# Side-chain replacements in a minibinder against 3-methyladenine DNA glycosylase

The binder covered a mostly helical surface of 3-methyladenine DNA glycosylase from Sphingomonas, where aromatic and aliphatic side chains lay among charged ones. The binder itself was a 65-residue miniprotein with three helices.

Target sequence: MNRLDAWRSDWRSQIDAETPEFVGGFPPNRLSDRRVFEAFTVALLSGNARWDRIAAVRPALSEPFHHYDLARFAALSDVNIDQTLVPWFARHRAGSAGLAQGLRRLRRTATVLEAHGSYEYLRDVFAAADGSPDRAAVLLGHSSQWKLPGFGIALAAEALRLLGFDLSKPDRHVLRALGSWDIVAFSRWDRKGEFTAPQARPKELASAMTAVRALAADNEVGTSVCTSVIWTAGAVSGARLTNAEFAALAMEASGKDLTSMDRGRKDGETTV

Starting binder: MKKELPKELLKLLIEFPKEINPDDPEEGALEAAAKIVKEAHKKGVDVDVSGHPYLEEIYEELKKK

Here is the predicted structure of the unmutated complex.
Amino acid sequence: MNRLDAWRSDWRSQIDAETPEFVGGFPPNRLSDRRVFEAFTVALLSGNARWDRIAAVRPALSEPFHHYDLARFAALSDVNIDQTLVPWFARHRAGSAGLAQGLRRLRRTATVLEAHGSYEYLRDVFAAADGSPDRAAVLLGHSSQWKLPGFGIALAAEALRLLGFDLSKPDRHVLRALGSWDIVAFSRWDRKGEFTAPQARPKELASAMTAVRALAADNEVGTSVCTSVIWTAGAVSGARLTNAEFAALAMEASGKDLTSMDRGRKDGETTV
Amino acid sequence: MKKELPKELLKLLIEFPKEINPDDPEEGALEAAAKIVKEAHKKGVDVDVSGHPYLEEIYEELKKK
């Protein structure tokens, strides 16, 4: 079995087995406190740290995280974090600068979730969001009442995606593409290495998530599929490629002409 | 043209994953991304794949030569 099949199996297993389709609202009691805390833990660890390394150690994370028991994680001392947990990640080649501080913030999040109940916390956030996953991510990452320590809007969106909600993570790649296409206006662009990307304010992140959802709806696909496509454009085109140059690249990769792909039908029936 | 191209580009990008895997567009999107990254590398176009475990692995393999 190659790495692609193993990665796809792990990803699909998380979504299919633990987060059944949401119909008409927030699911009753199917999300255990431990599953919710696991999703936020994995999302936090996968910030700008090497995602491939976090994915590789994910099956082993349960033990050092006390099987995602909220009360036990919330009770960890700084010594436990610094002398046991951080070195564990280093031995597994999954450490990062700032990991210790991230884990301290996650401990505070565990305290919040334990005191409120993890399911109840998400239920109440979604109620305040009028059932919108996009608004829920904004509340979890940027609000006086619901922000979780260690989570901005993008990491909160990732945690919700791991729990099976259909939304975009407004990370630097998605923002770069949307800004390059002038779909969302960003007031500030920062350089990270050889690439630029927006440094988006909360309103701009919310606009990006809404824009991806609207584009997905216009094209009759799930928001997760649409955001993956937009992410790919941001990974490749950056601020250096024009839209025409990116289109030519994508057409060469596909082996197709845009006009041949659109022959005869505009909506829904593309099985020619 | 006032930025009409992004809609047509998005249409291509969405249809490409469906062509690759009509039964599972999310898997199709991953494979489409891999093909685009490979084509970009072949043409000397810089790519920023950090944050994606699958594309990071593919790009590392491309760079070994």
């Amino acid at each position: 079995m190659n790495r692609l099949d193993a990665w796809r199996s792990d990803w699909r297993s998380q979504i299919d087995a633990e987060t059944p389709e949401f119909v008409g609202g927030f699911p009753p009691n199917r999300l255990s406190d431990r599953r919710v805390f696991e999703a936020f833990t994995v999302a936090l660890l996968s910030g700008n740290a090497r995602w491939d390394r976090i994915a590789a150690v994910r099956p082993a994370l349960s033990e050092p995280f006390h099987h995602y028991d909220l009360a036990r994680f919330a009770a960890l001392s700084d010594v436990n974090i610094d002398q046991t947990l951080v070195p564990w990640f280093a031995r597994h080649r999954a450490g990062s600068a700032g990991l210790a501080q991230g884990l301290r913030r996650l401990r505070r999040t565990a305290t919040v979730l334990e005191a409120h109940g993890s399911y109840e916390y998400l239920r109440d956030v979604f109620a305040a969001a009028d059932g919108s996953p996009d608004r829920a991510a904004v509340l979890l990452g940027h609000s006086s009442q619901w922000k979780l320590p260690g989570f901005g809007i993008a990491l909160a969106a990732e945690a919700l995606r791991l729990l099976g909600f259909d939304l975009s993570k407004p990370d630097r790649h998605v923002l770069r593409a949307l800004g390059s296409w002038d779909i969302v206006a960003f007031s500030r662009w920062d350089r990270k290495g050889e690439f630029t990307a927006p440094q988006a304010r909360p309103k701009e992140l919310a606009s990006a998530m809404t824009a991806v959802r609207a584009l997905a709806a216009d094209n009759e696909v799930g928001t997760s599929v649409c955001t993956s496509v937009i992410w790919t454009a941001g990974a490749v085109s950056g601020a250096r490629l024009t839209n025409a140059e990116f289109a030519a690249l994508a057409m060469e990769a596909s082996g197709k002409d845009l006009t041949s792909m659109d022959r005869g039908r505009k909506d829904g029936e593309t099985t020619v | 043209m006032k930025k009409e191209l992004p809609k047509e580009l998005l249409k291509l990008l969405i249809e490409f994953p469906k062509e690759i895997n009509p039964d599972d567009p999310e898997e199709g999107a991953l494979e489409a991304a891999a093909k685009i990254v490979k084509e970009a590398h072949k043409k000397g176009v810089d790519v920023d794949v950090s944050g994606h475990p699958y594309l990071e692995e593919i790009y590392e393999e491309l760079k070994k030569k």

All structures and effects on binding were computed predictions, and none was measured. Each variant was made from the working design, meaning the best one so far, and its replacements were carried forward only where stated.

## 1. E19F, P25Y and Y54D

Put simply, E19F, P25Y and Y54D made predicted binding much weaker. Binder Glu19 had formed a salt bridge with target Lys256, Tyr54 had rested on target Leu4, and Pro25 had grazed target Val225. The variant could not be placed reliably, so its contacts were unknown. Removing the charge at 19 or exchanging an aromatic ring for a carboxylate at 54 may have been costly.

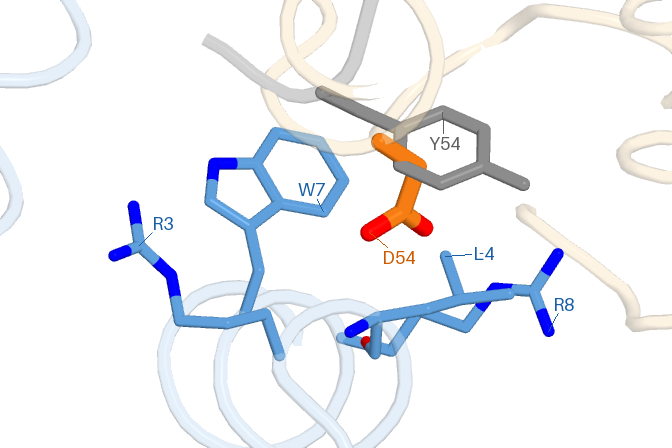
Y54D, with the variant laid onto the earlier pose, showing the old side chain in gray, the new one in orange, and target Arg3, Leu4, Trp7 and Arg8 in blue. The close-ups each come from a single predicted structure, whose polar contacts are dashed; only those that persist from model to model count as bonds in the text.

## 2. L10I and D46E

L10I and D46E were flagged by the prediction as probably binding more tightly than the working design, and both were kept. In helix 1, binder Leu10 had only brushed the target, whereas Ile10 packed against target Trp181 and Leu215. Binder loop residue 46 retained its salt bridge to target Arg240 but left target Phe195. Better nonpolar packing by isoleucine was a plausible cause, though it was not tested alone.

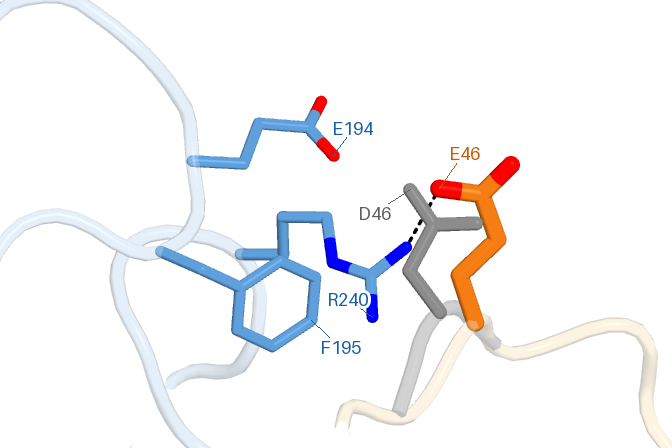
D46E beside target Glu194, Phe195 and Arg240.

## 3. E27K, L30V and V47P

The binder was modified through E27K, L30V and V47P, and its predicted affinity rose sharply. In helix 2, binder Glu27 had by now no stable partner, while Lys27 formed a salt bridge with target Asp5 and lay against target Leu4. Binder Val30 also met that leucine, where Leu30 had skimmed target Arg8. Binder Pro47 preserved the contact with target Val236 and may have stiffened the loop. All three were carried forward.

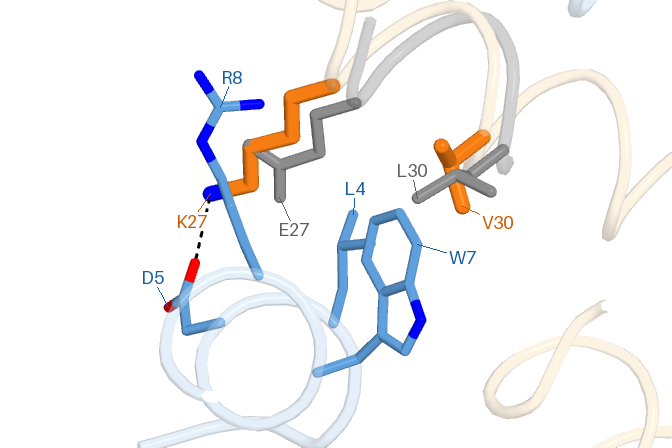
E27K and L30V with target Leu4, Asp5, Trp7 and Arg8.

## 4. L12E, P17A and V37I

In short, L12E, P17A and V37I made the binder stick more tightly in the model, and they joined the working design. Binder Glu12 kept the leucine's contact with target Met251 but not Ala250. Binder Ala17 gave up the proline's packing on target Val229, and position 37 still only grazed target Val236. Elsewhere, binder Glu61 gained a salt bridge to target Arg3. The local contacts did not explain the gain, although removing a proline may have steadied helix 1.

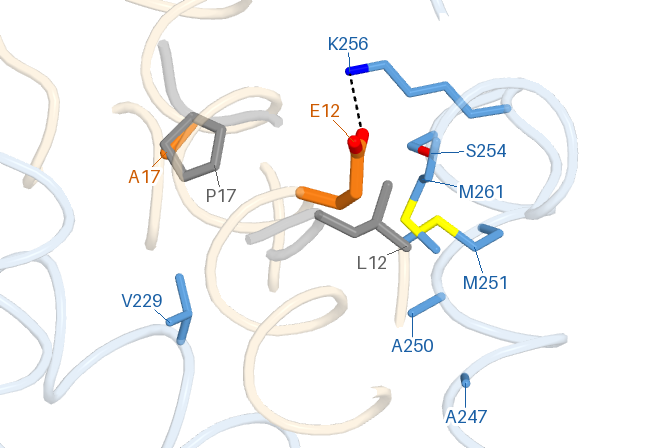
L12E and P17A near target Val229, Ala250 and Met251.

## 5. K18W, I36M and P53Y

K18W, I36M and P53Y were predicted to give a far looser complex than the working design. Binder Met36 left target Thr232 and spread toward target Val236, Phe246 and Leu249. Binder Tyr53 added target Arg50 to the proline's contacts, while position 18 stayed marginal. The binder shifted and its Lys27 lost target Leu4 and Asp5, suggesting that the extra bulk did not fit the earlier pose.

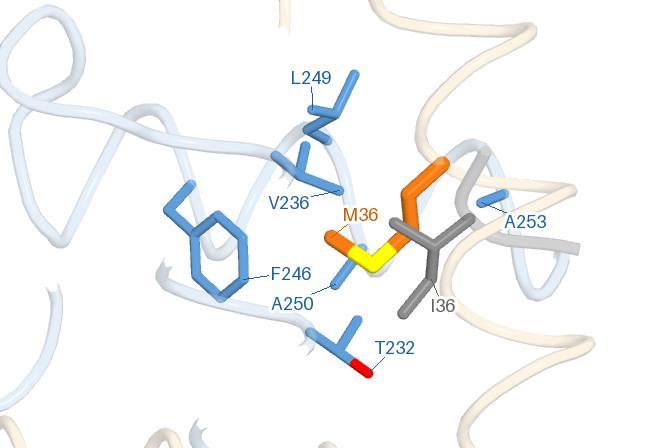
I36M among target Thr232, Val236, Phe246, Leu249, Ala250 and Ala253.

## 6. L9A, Y54L and E57N

With L9A, Y54L and E57N, computed affinity fell steeply. Binder Leu9 had packed against target Phe246 and Ala247, but alanine reached only the latter. In helix 3, binder Leu54 kept target Leu4 while losing the tyrosine's contacts with target Arg3 and Trp7, and neutral Asn57 gave up the salt bridge to that arginine. Each replacement removed an interaction, so any could have contributed.

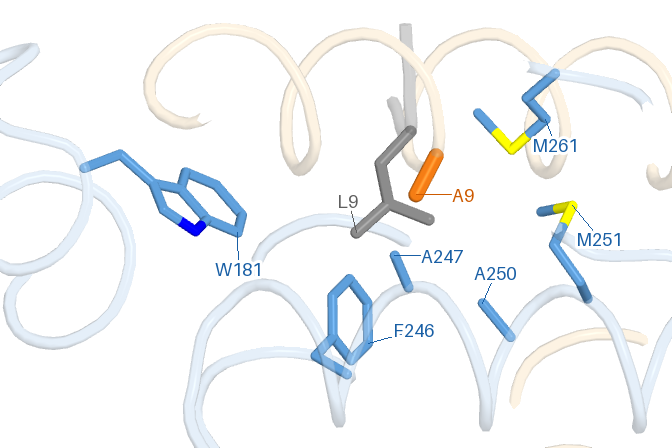
L9A opposite target Trp181, Phe246 and Ala247.

## 7. A29Q and K35F

Put simply, A29Q and K35F left the binder with a much weaker predicted hold. Binder Ala29 had lightly touched the target, whereas Gln29 pressed on target Ser228 and Val229 and hydrogen-bonded to Thr232. Binder position 35 hardly reached target Ala253 with either side chain. Binder Lys27 and Glu31 both came off target Leu4, so the longer glutamine may have propped helix 2 away from the surface.

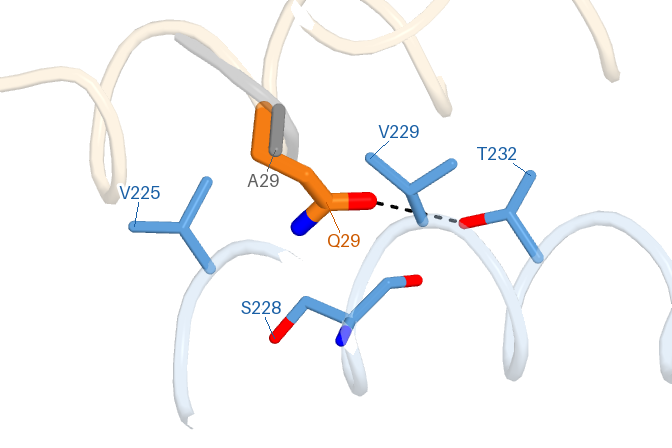
A29Q facing target Val225, Ser228, Val229 and Thr232.

## 8. L5A, K18L and A40M

The prediction flagged L5A, K18L and A40M as probably much looser than the working design. Binder positions 5 and 18 had little target contact before or after. Binder Met40 packed against target Val236 and Leu249, which alanine had only approached, but binder Lys27 and Val30 lost target Leu4, and the bridge to target Asp5 broke. Bulk toward one end of helix 2 may have unseated the other.

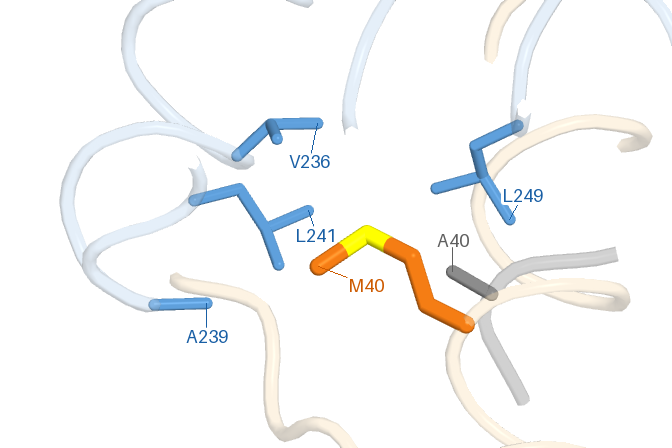
A40M beside target Val236, Ala239, Leu241 and Leu249.

## 9. E12L and E31F

The binder was altered through E12L and E31F, and its modelled affinity fell. The restored Leu12 exchanged target Met251 for Ala250, Lys256, Leu258 and Met261. Binder Phe31 lay on target Arg8, where the glutamate had lain on target Leu4. Binder Lys27 and Val30 also lost that leucine, and the bridge to target Asp5 disappeared, which perhaps outweighed the broader packing along helix 1.

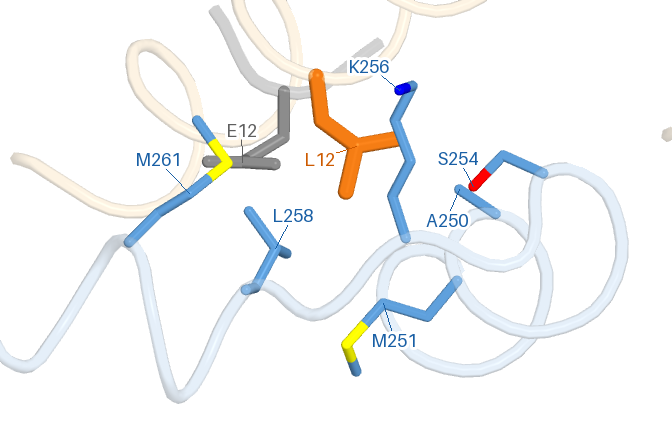
E12L with target Ala250, Met251, Lys256, Leu258 and Met261.

## 10. L13V, F16L and E26K

In plain terms, L13V, F16L and E26K were predicted to make the binder stick far less tightly. Binder Val13 still met target Val229, and Leu16 still met target Ala253 and Ser254, although these smaller side chains probably buried less surface. The charge reversal at binder position 26 traded a salt bridge with target Arg12 for packing on target Ser224. A lysine may have been poorly suited to this arginine-rich neighbourhood.

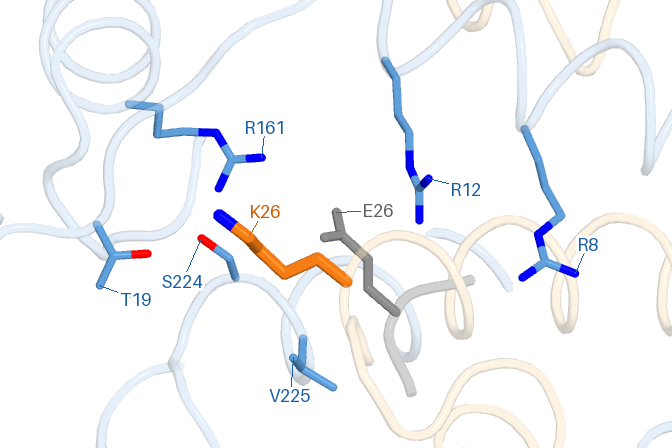
E26K near target Arg8, Arg12, Arg161 and Ser224.

## 11. E12I, I14V and E56R

E12I, I14V and E56R gave predicted binding probably indistinguishable from that of the working design, and were not kept. Binder Ile12 added contacts with target Lys256, Leu258 and Met261, while the shorter Val14 lost target Cys226 and Val229. Binder Arg56 turned a like-charge approach to target Asp52 into a salt bridge but came close to positively charged target Arg50. Gains and losses may have cancelled.

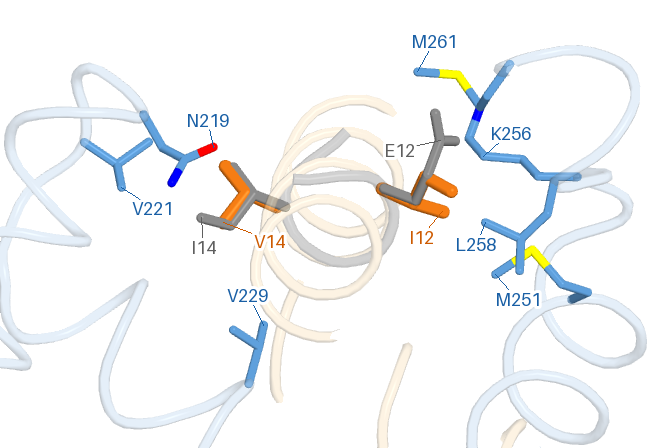
E12I and I14V with target Asn219, Val221, Val229, Met251, Leu258 and Met261.

## 12. L5Y, E12I and H52I

After L5Y, E12I and H52I, expected affinity dropped greatly. Binder Tyr5 reached target Leu215, where the leucine had made little contact, and Ile12 this time scarcely touched target Met251. In the binder loop, Ile52 kept the histidine's contact with target Trp231 but exchanged target Trp7 for His173. The pose moved, and binder Lys27 and Val30 left target Leu4. Because E12I had been tolerated in variant 11, the other replacements were the likelier causes.

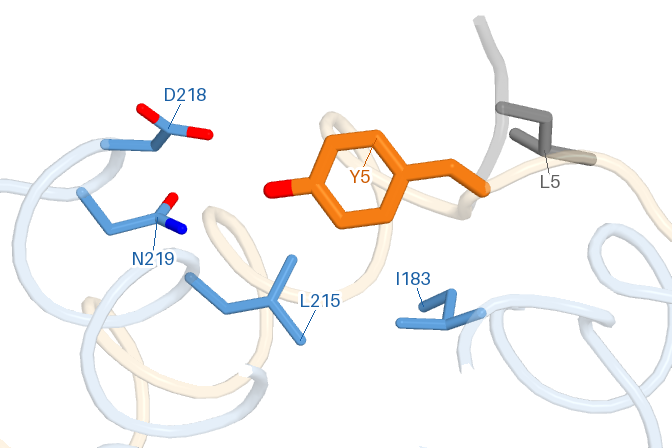
L5Y near target Ile183, Leu215, Asp218 and Asn219, with the old binder laid onto the new pose.

## 13. L9R and K27R

Put simply, L9R and K27R greatly loosened predicted binding. Binder Arg9 formed a salt bridge with target Asp262 but abandoned the leucine's packing on target Phe246. Binder Arg27, despite keeping the positive charge, reproduced neither the lysine's bridge to target Asp5 nor its contact with target Leu4. The whole binder shifted, possibly because a charged group was hard to accommodate at its largely nonpolar position 9 site.

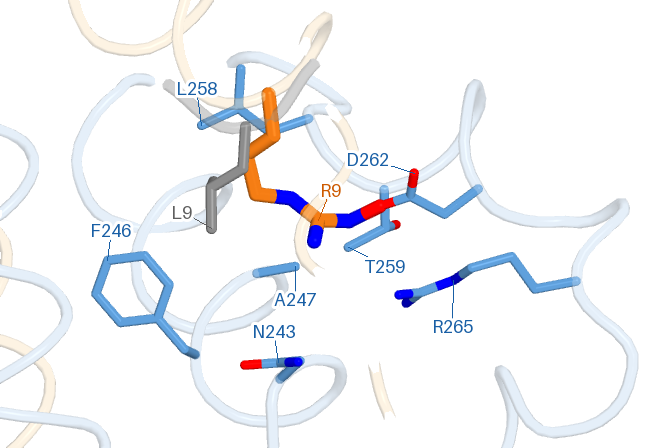
L9R among target Asn243, Phe246, Ala247 and Asp262.

## 14. I10Y, E12S and E57D

I10Y, E12S and E57D were flagged as much weaker in predicted binding than the working design. Binder Tyr10 retained target Trp181, Leu215 and Ile230 and added Val229, while binder Ser12 lost target Met251. Binder Asp57 kept the bridge to target Arg3 but sat near the like charge of target Asp52. Crowding by the ring, lost packing and repulsion were all possible causes.

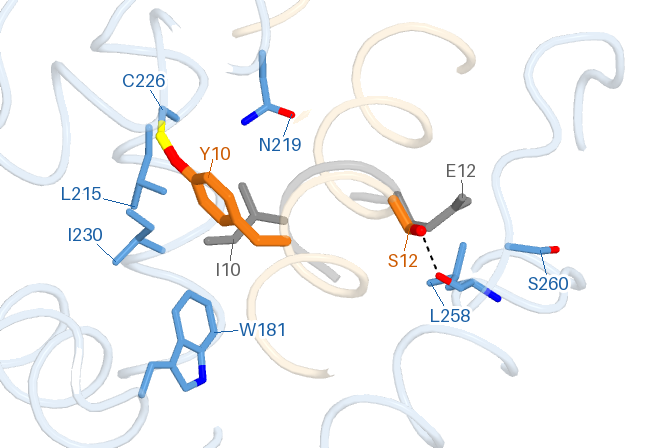
I10Y and E12S with target Trp181, Leu215, Ile230, Leu258 and Ser260.

## 15. L9A, E15I and Y54F

The binder was changed through L9A, E15I and Y54F, and its predicted affinity fell sharply. Binder Ala9 barely reached target Phe246 and Ala247, against which the leucine had packed. Binder Phe54 preserved the tyrosine's contacts with target Arg3, Leu4 and Trp7, and binder position 15 remained peripheral. Together with variant 6, this pointed to a need for Leu9, although L9A was never tested alone.

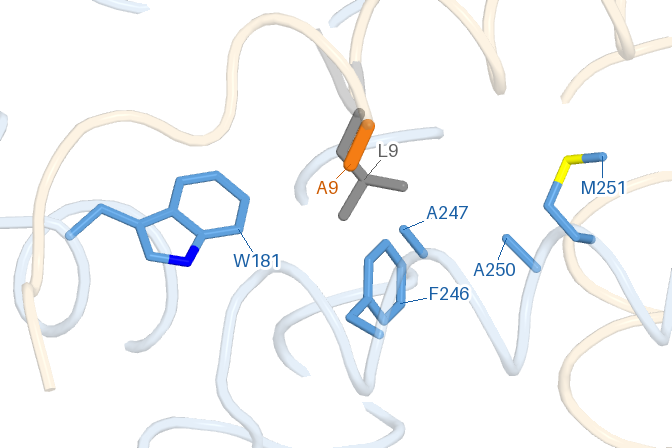
L9A beside target Trp181, Phe246, Ala247, Ala250 and Met251.

## 16. M1W, I10Y and K43H

In short, M1W, I10Y and K43H made the binder stick much less tightly in the model. Binder Trp1 lost the methionine's contact with target Asn243, and Tyr10 again added target Val229. Binder His43, likely uncharged, stayed on target Leu249 but lacked the lysine's salt bridge to target Glu252. Both variants carrying I10Y fared badly, hinting that the ring was too large without isolating it.

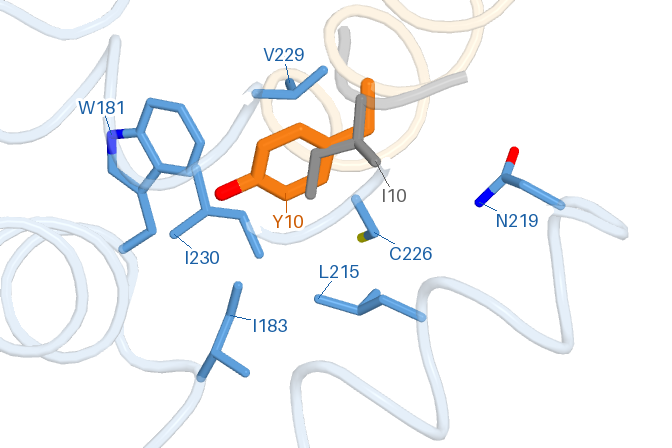
I10Y surrounded by target Trp181, Leu215, Val229 and Ile230.

## 17. E12M, K35L and I58V

E12M, K35L and I58V were predicted to bind about as well as the working design, which stayed unchanged. Binder Met12 kept target Met251 and added Ala250, Lys256 and Leu258, while binder positions 35 and 58 had little or no contact either way. Salt bridges from binder Glu26 to target Arg12 and from binder Glu61 to target Arg3 were lost, possibly offsetting the added packing.

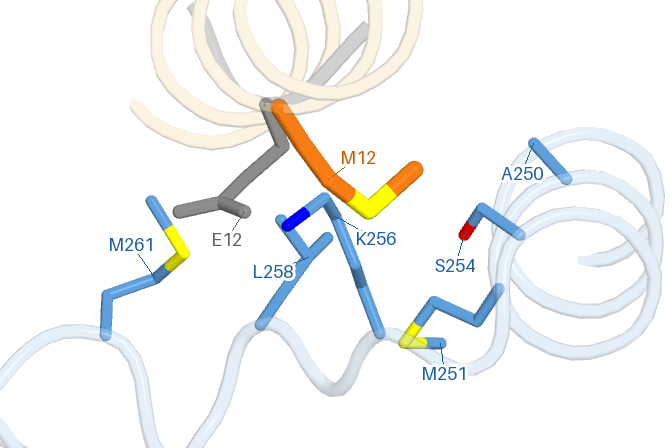
E12M near target Ala250, Met251, Lys256 and Leu258.

## The resulting design and what the predictions favored

The best design overall was variant 4, which carried L10I, L12E, P17A, E27K, L30V, V37I, D46E and V47P. Its interface was modelled with confidence, and its predicted binding was far better than that of the start.

Final binder: MKKELPKELIKELIEFAKEINPDDPEKGAVEAAAKIIKEAHKKGVEPDVSGHPYLEEIYEELKKK

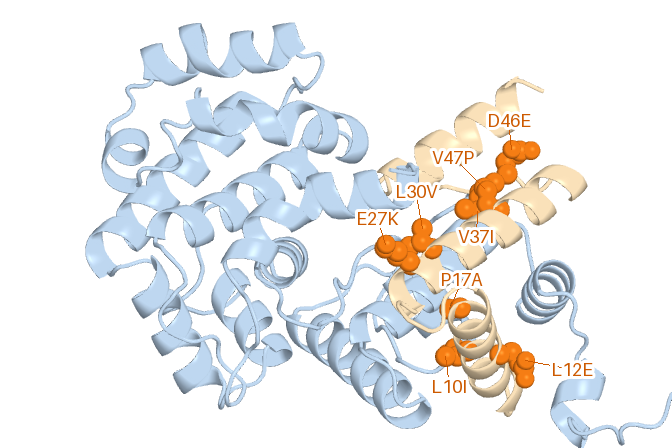
The whole final complex, with the target in pale blue, the binder in pale orange, and side chains that differ from the start as orange spheres.

Because replacements came in groups, the preferences at single positions were inferences. Along binder helix 1, the predictions favored medium-sized aliphatic side chains: Leu9 on target Phe246 and Ala247, Ile10 on target Trp181, Leu215 and Ile230, and Leu13 and Ile14 on target Val229. Binder position 12 accepted glutamate, isoleucine or methionine, with no evident reward for extra nonpolar contact.

In binder helix 2, they favored Lys27 and a compact Val30 against target Leu4, with alanines at binder positions 29 and 40. Charges were complementary, pairing binder Glu26, Lys27 and Lys43 with target Arg12, Asp5 and Glu252, respectively. In the binder loop, Pro47 covered target Val236, Asp48 (never varied) bridged to target Arg172, and His52 met target Trp7 and Trp231. Binder helix 3 presented Pro53 and an aromatic residue 54 to target Trp7, and glutamates 57 and 61 to target Arg3.

The predictions disfavored variants that shrank or charged binder position 9, removed the ring at 54, or added bulk at 10, 29, 36 or 40. Larger side chains often gained local contacts while helix 2 lost its hold around target Leu4 and Asp5, and that was the trade to avoid.